# Fitting an antibody Fv to a bacterial XRE family transcriptional regulator

This site on a bacterial XRE family transcriptional regulator mixes leucines and aromatic rings with charged side chains and exposed backbone. A binder has to cover the greasy parts without stranding polar groups away from water. Structures and binding changes here are all computed predictions, and none has been checked by experiment.

Target: MPKKPPDSPILDARYWKLMKRVAANIKRVRSERRLTQEDMLSLGFERRWFQRIESGTYSVSLPTLDRLARAFKVDVSEFFHP

Starting Fv: VH: QVQLVQSGAEVKKPGSSVKVSCKASGGRISFLLISWVRQAPGQGLEWMGWIIAVYDTTNYAQKFQGRVIITADESSNTAYMELNSLKSEDTAVYYCAKGHLYIPPDDPGSMYNYIEIWGQGTMVTVSS VL: DIVLTQTPLSLPVSLGDQASISCRSSQSVVDSDGDNWLHWYLQKPGQSPKLLIYKASNRASGVPDRFSGSGSGTDFTLKISRVEAEDLGVYFCSQSDPYARVTFGAGTKLELK

Predicted complex (target, then binder):
Amino acid sequence: MPKKPPDSPILDARYWKLMKRVAANIKRVRSERRLTQEDMLSLGFERRWFQRIESGTYSVSLPTLDRLARAFKVDVSEFFHP
Amino acid sequence: QVQLVQSGAEVKKPGSSVKVSCKASGGRISFLLISWVRQAPGQGLEWMGWIIAVYDTTNYAQKFQGRVIITADESSNTAYMELNSLKSEDTAVYYCAKGHLYIPPDDPGSMYNYIEIWGQGTMVTVSS
Amino acid sequence: DIVLTQTPLSLPVSLGDQASISCRSSQSVVDSDGDNWLHWYLQKPGQSPKLLIYKASNRASGVPDRFSGSGSGTDFTLKISRVEAEDLGVYFCSQSDPYARVTFGAGTKLELK
Repeated sequence: MPKKPPDSPILDARYWKLMKRVAANIKRVRSERRLTQEDMLSLGFERRWFQRIESGTYSVSLPTLDRLARAFKVDVSEFFHP
Repeated sequence: QVQLVQSGAEVKKPGSSVKVSCKASGGRISFLLISWVRQAPGQGLEWMGWIIAVYDTTNYAQKFQGRVIITADESSNTAYMELNSLKSEDTAVYYCAKGHLYIPPDDPGSMYNYIEIWGQGTMVTVSS
Repeated sequence: DIVLTQTPLSLPVSLGDQASISCRSSQSVVDSDGDNWLHWYLQKPGQSPKLLIYKASNRASGVPDRFSGSGSGTDFTLKISRVEAEDLGVYFCSQSDPYARVTFGAGTKLELK
């Protein structure tokens, strides 16, 4: 299981609003590709970790976004749509 | 449950090539970590490489670099291993295998695996 | 490449014996979470290998509890508390490096005396 990120003054409400937007875009792109969360487990994710990514409760790294972009066949900018 | 079924035995001459197929059921081949492992008669196991098709990535053991090509075809749900420039020492049973892939969230440049499911093996005999 | 050294290479036993097989890696197989990416497979005569133990100590589905794995870092042990006829075959340890590259030990043949 991935560790919960520690609380931080710089990872505040503004940052987590960004994570909610990124999460929503990840879920949208996955749905457009007709991929299930189960499909993602084969790609090196754990179930609870991926659920947190798509609920916007995990601070996702740029390398992880790039890997998702590869799997979904999109540019990484797709995860940042307003 | 994923199952892997391989193509039949082959007899080849030195200098030729072989392409072994590995058809998956119960899962989508392009989303699986597929390794190829061989075993010469009476010998141990030797990893040749892997493919993760949706990540557009392969990794080959140094010994086989330049001679092995691992591919996957989503439409037929089949992975392939092609070994070129065959020698008698390439006589072996060739296995395809599905791995469990883990990429740590706090070390995402690393990737780890263990092999979960093995195909039945394909005997390739190289003789003159 | 990470080298795995298994000892012994041949282990003659009587049914009911305890068996112990060692695997030593040339480098640590520990990931950033502290998990050991060292695994054990059993290959019975005429069959494909089958996963027995993953990440040092976890039994694969359907593997009896007489099999146990232990160790960390570079030194690992597989134990069989009471050998049964179905346990005979060749045991391989295996590791994953951080690029998911795989190496195997040379194997330990568990055979009847």

Numbering is sequential along each chain. Initially, heavy Phe31, Val54, Tyr55 and Leu101 surround target Leu43. In CDR-H3, heavy Ile103 pairs backbones with target Gly44, and heavy Pro105 lies against target Trp49. Each variant is compared with the parent sequence, meaning the best design so far.

## Heavy Pro108Gly

Heavy Pro108Gly is predicted to destabilize the complex. The CDR-H3 proline rests on target Pro63, whereas glycine holds no steady contact. Heavy Asp107 takes over that surface, apparently without making up for the ring's packing or stiffness.

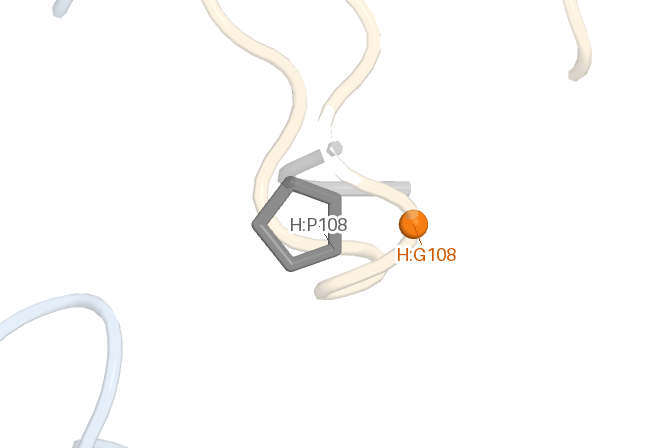
Heavy Pro108Gly is shown with the old binder overlaid on the new pose, old side chain gray and new orange; target residues, otherwise blue, are too distant to draw. Only one of the repeated predictions is pictured each time, with dashes for its possible hydrogen bonds; the text counts only contacts that most of the models share.

## Heavy Tyr102Pro/Ile103Phe

Heavy Tyr102Pro/Ile103Phe is predicted to diminish binding sharply. In the parent, heavy Tyr102 touches target Glu46, and heavy Ile103 meets target Gly44 and Arg67. The variant cannot be placed reliably. Proline may distort the neighbouring backbone pairing, but that is only an inference.

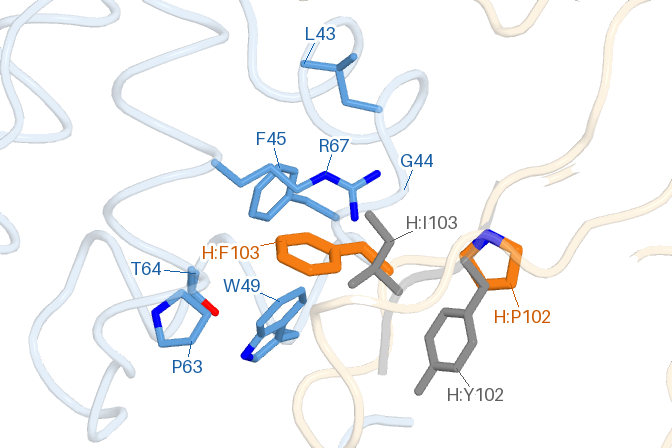
Heavy Tyr102Pro/Ile103Phe appears with target Gly44, Phe45, Trp49 and Arg67.

## Heavy Arg28His/Phe31Met

Predicted binding is essentially unchanged by heavy Arg28His/Phe31Met in CDR-H1. Histidine gives up only a glancing contact with target Leu35. Methionine covers target Leu35 and Leu43 as phenylalanine does, adding a backbone hydrogen bond to target Ser42. A flexible hydrophobic group seems adequate here, but the parent sequence stays.

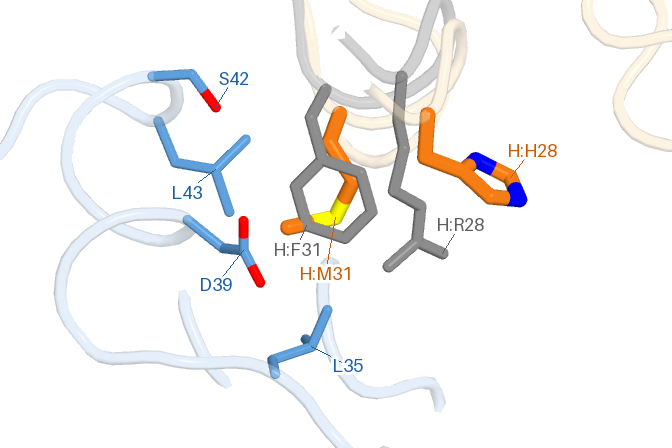
Heavy Arg28His/Phe31Met is drawn with target Leu35, Ser42 and Leu43.

## Heavy Leu32His/Leu101Val/Pro104Leu/Pro105Ile

Together, heavy Leu32His/Leu101Val/Pro104Leu/Pro105Ile are predicted to destabilize the complex greatly. Heavy positions 32 and 104 make little or no contact either way. The shorter heavy Val101 keeps target Gly44 but loses Leu43, while heavy Ile105 keeps target Trp49 and trades Pro2 for Tyr58. Although heavy Ile103 gains packing, heavy Tyr55 loses its hydrogen bond to target Arg67. Uncovering target Leu43 may contribute.

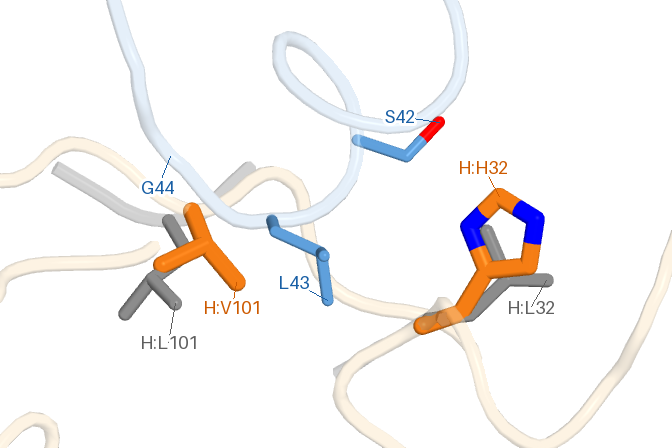
Heavy Leu32His/Leu101Val appears with target Ser42, Leu43 and Gly44.

## Heavy Ser30Ala/Tyr55Phe

Heavy Ser30Ala/Tyr55Phe is predicted to leave binding about the same, and is not kept. Heavy position 30 stays off the target. In CDR-H2, phenylalanine loses tyrosine's hydrogen bonds to target Leu43 and Arg67 but still lies against both, and its backbone bonds to target Arg70. The ring may matter more than the hydroxyl.

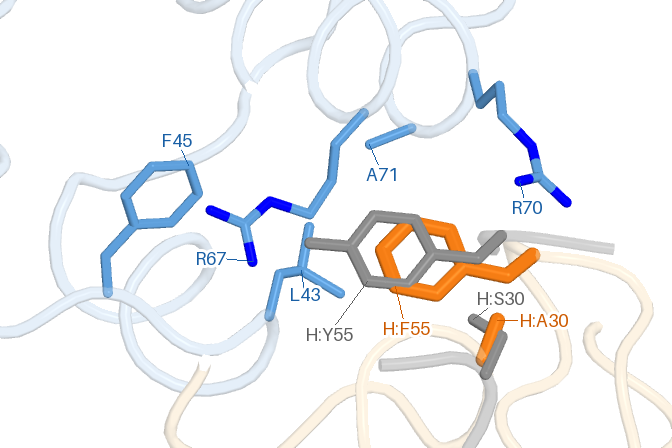
Heavy Ser30Ala/Tyr55Phe is shown with target Leu43, Arg67 and Arg70.

## Heavy Arg28His/Val54Met

The pair heavy Arg28His/Val54Met is predicted to diminish binding. Methionine retains valine's contacts, reaches target Leu35 and makes a backbone hydrogen bond to target Lys73, but heavy Phe31 loses target Leu43. Since the histidine also occurs in a neutral variant, crowding by methionine is a plausible cause.

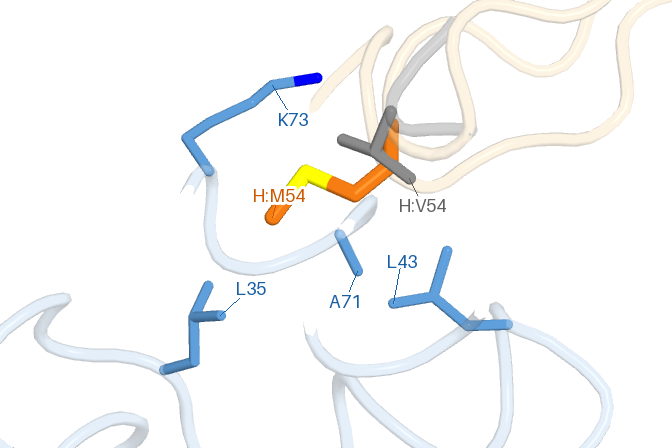
Heavy Val54Met appears with target Leu35, Leu43, Ala71 and Lys73.

## Heavy Leu32Tyr/Tyr102Asn/Ile103Phe/Pro105Gly

Heavy Leu32Tyr/Tyr102Asn/Ile103Phe/Pro105Gly is predicted to destabilize the complex. Heavy Tyr32 settles against target Ser42, and heavy Phe103 spreads over target Phe45 and Trp49. However, heavy Asn102 only grazes target Glu46, heavy Gly105 exchanges proline's packing for a backbone bond to target Tyr58, and heavy Leu101 leaves target Leu43. These losses, or a looser loop, may outweigh the new aromatic contacts.

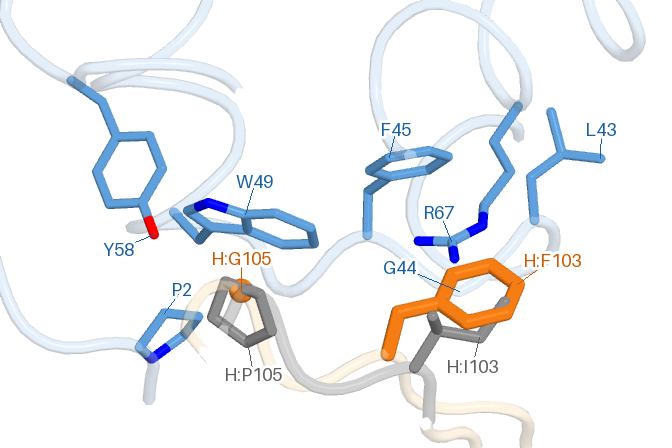
Heavy Ile103Phe/Pro105Gly is drawn with target Phe45, Trp49 and Tyr58.

## Light Asp33Tyr

Light Asp33Tyr makes no appreciable difference to predicted binding. The CDR-L1 aspartate has no steady partner, while tyrosine reaches target Pro2. A probably mobile chain end may offer little reward, and the parent sequence stands.

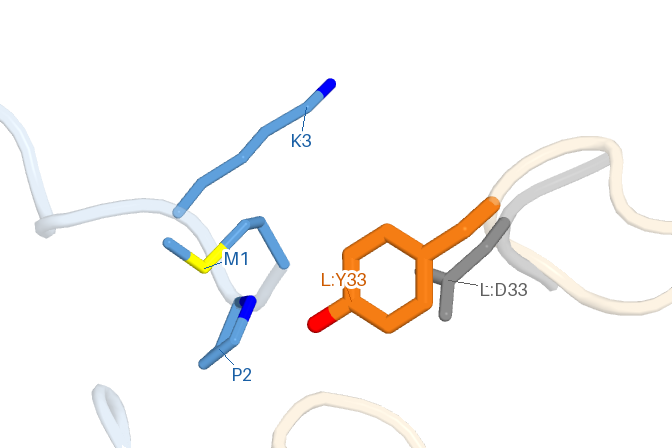
Light Asp33Tyr appears with target Met1, Pro2 and Lys3.

## Heavy Ile103Gln/Pro105Ala

Heavy Ile103Gln/Pro105Ala is predicted to diminish binding severely. Both positions keep their partners, yet heavy Tyr55 loses its hydrogen bonds and its packing against target Arg67. The local contacts do not explain the drop; a more polar, less rigid loop may unsettle its neighbours.

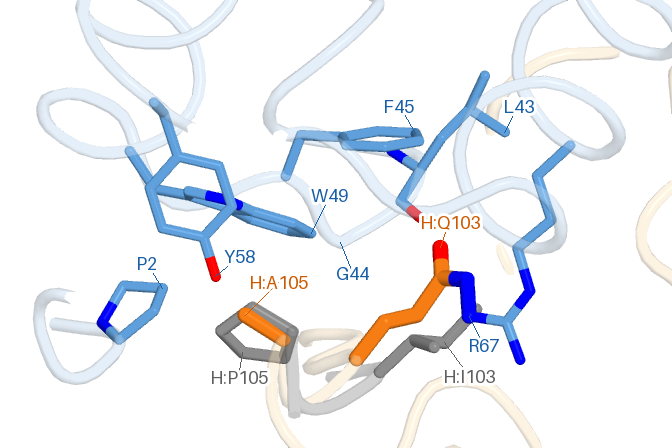
Heavy Ile103Gln/Pro105Ala is shown with target Pro2, Gly44, Trp49 and Arg67.

## Heavy Phe31Met/Ile103Ala

Combining heavy Phe31Met/Ile103Ala is predicted to destabilize the complex. Methionine again covers target Leu35 and Leu43. Alanine preserves the backbone pairing with target Gly44 but no longer reaches target Arg67, suggesting that isoleucine's bulk contributes too.

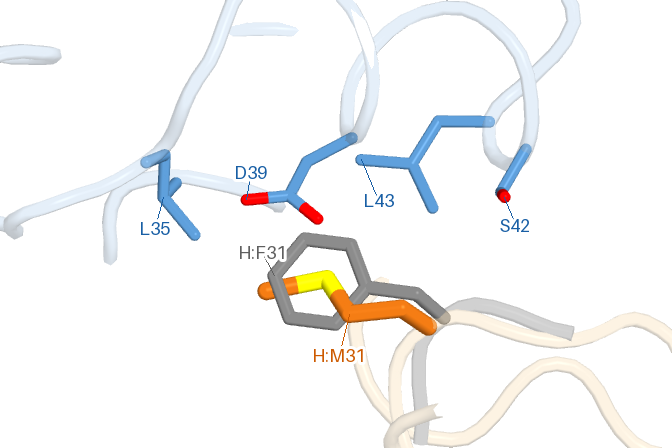
Heavy Phe31Met appears with target Leu35, Asp39 and Leu43.

## Heavy Tyr55Arg/Pro105Glu

Heavy Tyr55Arg/Pro105Glu is predicted to destabilize the complex strongly. No dependable binding geometry emerges. Judging from the parent, arginine would bring like charge near target Arg67, and glutamate would put a carboxylate where proline covers target Trp49.

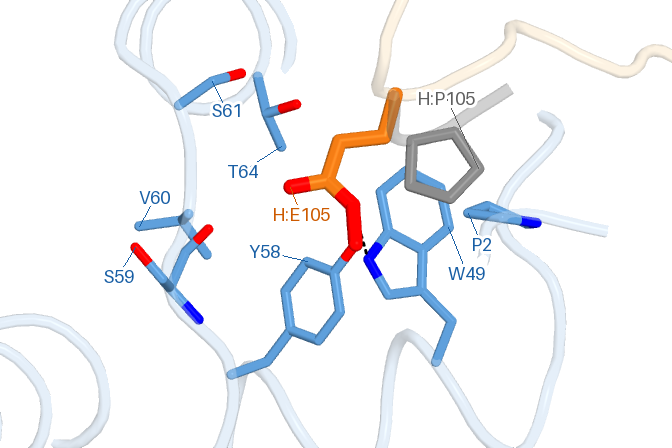
Heavy Pro105Glu is drawn with target Pro2, Trp49 and Tyr58.

## Heavy Ala53Trp

Heavy Ala53Trp is predicted to boost binding. This CDR-H2 alanine has no steady contact, whereas tryptophan lies against target Lys73, whose long, cationic side chain suits an aromatic face. Heavy Arg28 also gains a salt bridge to target Asp39, so the benefit may be partly indirect. The variant becomes the parent sequence.

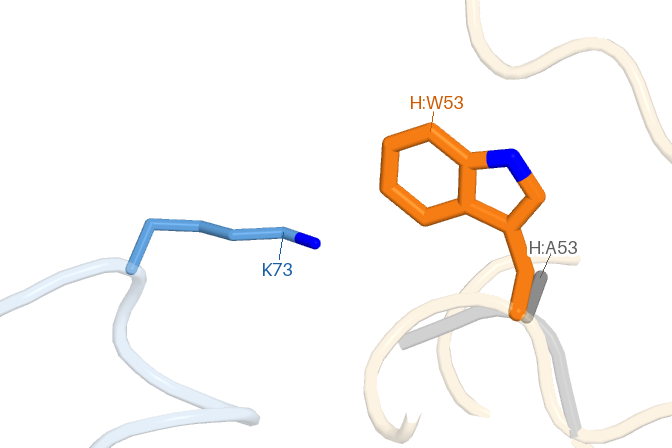
Heavy Ala53Trp appears with target Lys73.

## Heavy Val54Thr/Thr57Glu

Heavy Val54Thr/Thr57Glu is predicted to stabilize the complex. Threonine, similar in size to valine, keeps target Leu43 and Ala71 covered and adds a backbone hydrogen bond to target Lys73. Heavy position 57, previously unengaged, forms a salt bridge with target Arg70.

Heavy Phe31 and Ile103 gain packing, although both contacts gained with heavy Trp53 disappear. Charge pairing is a plausible explanation, but neither replacement is tested alone. Both carry forward.

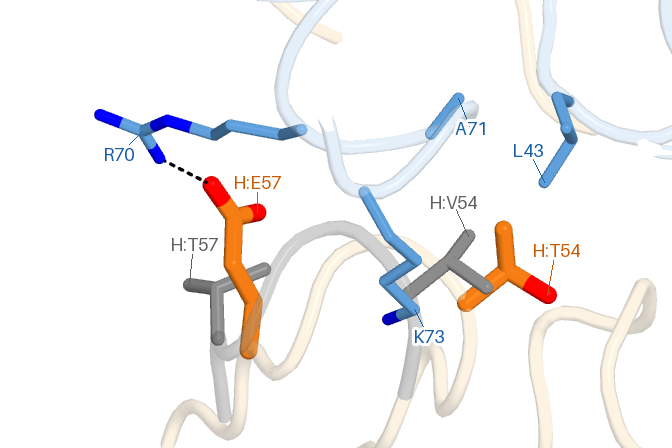
Heavy Val54Thr/Thr57Glu is shown with target Leu43, Arg70, Ala71 and Lys73.

## Heavy Ile103Phe/Pro105Asp/Pro108Asn/Met111Tyr

The set heavy Ile103Phe/Pro105Asp/Pro108Asn/Met111Tyr is predicted to diminish binding greatly. Phenylalanine merely matches the contacts isoleucine now makes. Aspartate hydrogen-bonds to target Tyr58 but abandons target Pro2 and Trp49. In this parent, heavy Pro108 and Met111 both engage target Arg67, and their replacements largely let go. Lost nonpolar packing may account for part of the decline.

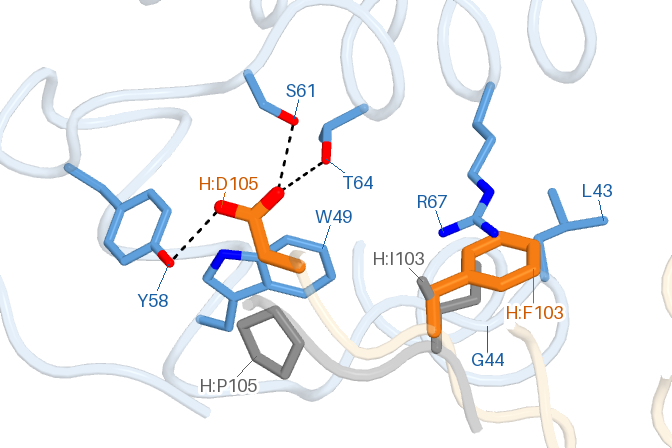
Heavy Ile103Phe/Pro105Asp appears with target Gly44, Trp49, Tyr58 and Arg67.

## Heavy Pro108Gly in the updated parent

Here heavy Pro108Gly is again predicted to destabilize the complex. The backbone bond to target Arg67 goes, and heavy Ile103 slips off target Phe45 and Trp49. New hydrogen bonds from heavy Asp106 to target Tyr58 and Ser61 apparently cannot offset this.

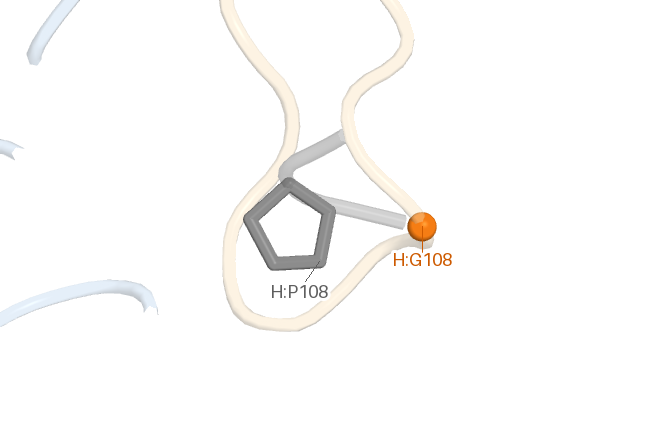
Heavy Pro108Gly is shown with the old binder overlaid on the new pose and no target residue near enough to draw.

## Heavy Pro108Gly/Gly109Tyr/Ser110Ala and light Asp33Tyr

Heavy Pro108Gly/Gly109Tyr/Ser110Ala with light Asp33Tyr is predicted to boost binding. Heavy positions 108 and 109 surrender their backbone bonds to target Arg67, but heavy Tyr109 lies across target Pro63 and Asp66 and hydrogen-bonds to the latter. Heavy Ala110 has no steady contact, and light Tyr33 only brushes target Met1.

Glycine at heavy 108, unfavourable alone, may give the adjacent tyrosine freedom to settle, though the contributions are not separated. All these replacements enter the parent sequence.

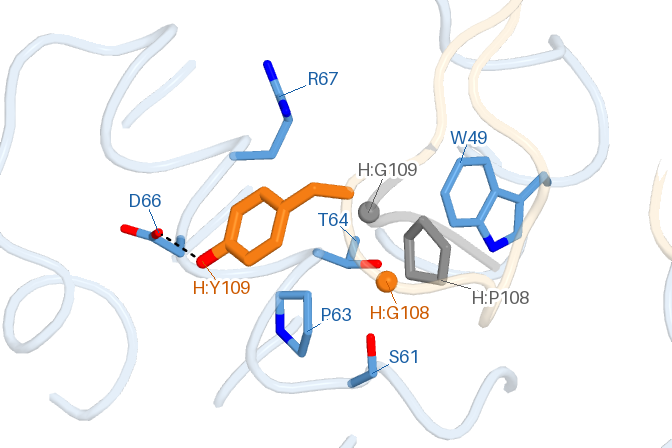
Heavy Pro108Gly/Gly109Tyr is drawn with target Pro63, Asp66 and Arg67.

## Heavy Thr54Tyr/Tyr55Val/Leu101Asp and light Tyr33Leu

Heavy Thr54Tyr/Tyr55Val/Leu101Asp with light Tyr33Leu is predicted to diminish binding drastically. The model finds no trustworthy arrangement. In the parent, the light position is peripheral, but these heavy positions all touch target Leu43. Added bulk, a missing ring and a buried charge could each disrupt that cluster.

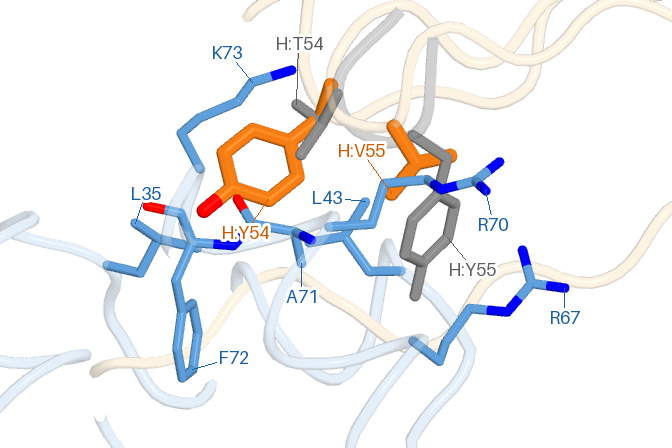
Heavy Thr54Tyr/Tyr55Val is overlaid on the earlier pose with target Leu43, Arg67, Ala71 and Lys73.

## What this target wants from a binder

The best design combines heavy Ala53Trp/Val54Thr/Thr57Glu/Pro108Gly/Gly109Tyr/Ser110Ala with light Asp33Tyr, which together are predicted to boost binding greatly over the start.

Final Fv: VH: QVQLVQSGAEVKKPGSSVKVSCKASGGRISFLLISWVRQAPGQGLEWMGWIIWTYDETNYAQKFQGRVIITADESSNTAYMELNSLKSEDTAVYYCAKGHLYIPPDDGYAMYNYIEIWGQGTMVTVSS VL: DIVLTQTPLSLPVSLGDQASISCRSSQSVVDSYGDNWLHWYLQKPGQSPKLLIYKASNRASGVPDRFSGSGSGTDFTLKISRVEAEDLGVYFCSQSDPYARVTFGAGTKLELK

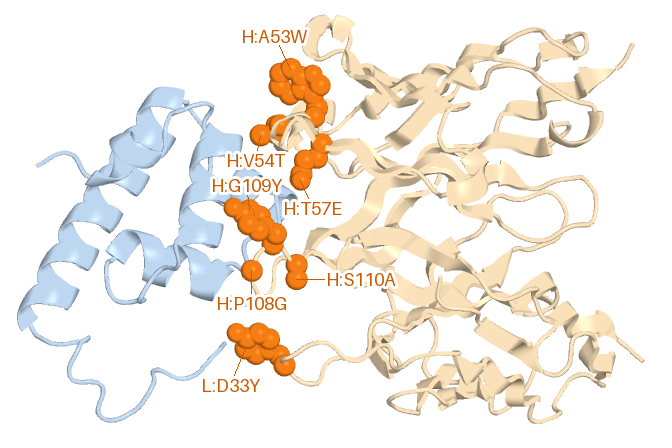
The whole final complex is shown with the target pale blue, the binder pale orange and side chains that differ from the start as orange spheres.

The predictions favour a largely nonpolar collar around target Leu43: phenylalanine or methionine at heavy 31, a compact residue at heavy 54, an aromatic ring at heavy 55 and leucine at heavy 101. They also favour heavy Ile103, pairing with target Gly44 and covering target Phe45, Trp49 and Arg67, and heavy Pro105 against target Trp49.

Around that core, they favour tryptophan at heavy 53 and, within the combinations tried, glutamate at heavy 57 and tyrosine at heavy 109. Of these, only the tyrosine holds clear contacts in the final model, at target Pro63 and Asp66. Nearby, heavy Asp106 hydrogen-bonds to target Tyr58.

The predictions argue against bulk at heavy 54, charge at heavy 55, 101 or 105, and glycine alone at heavy 108. Every variant replacing heavy Ile103 or Pro105 has weaker predicted binding, even when contacts are added, although each carries other replacements too.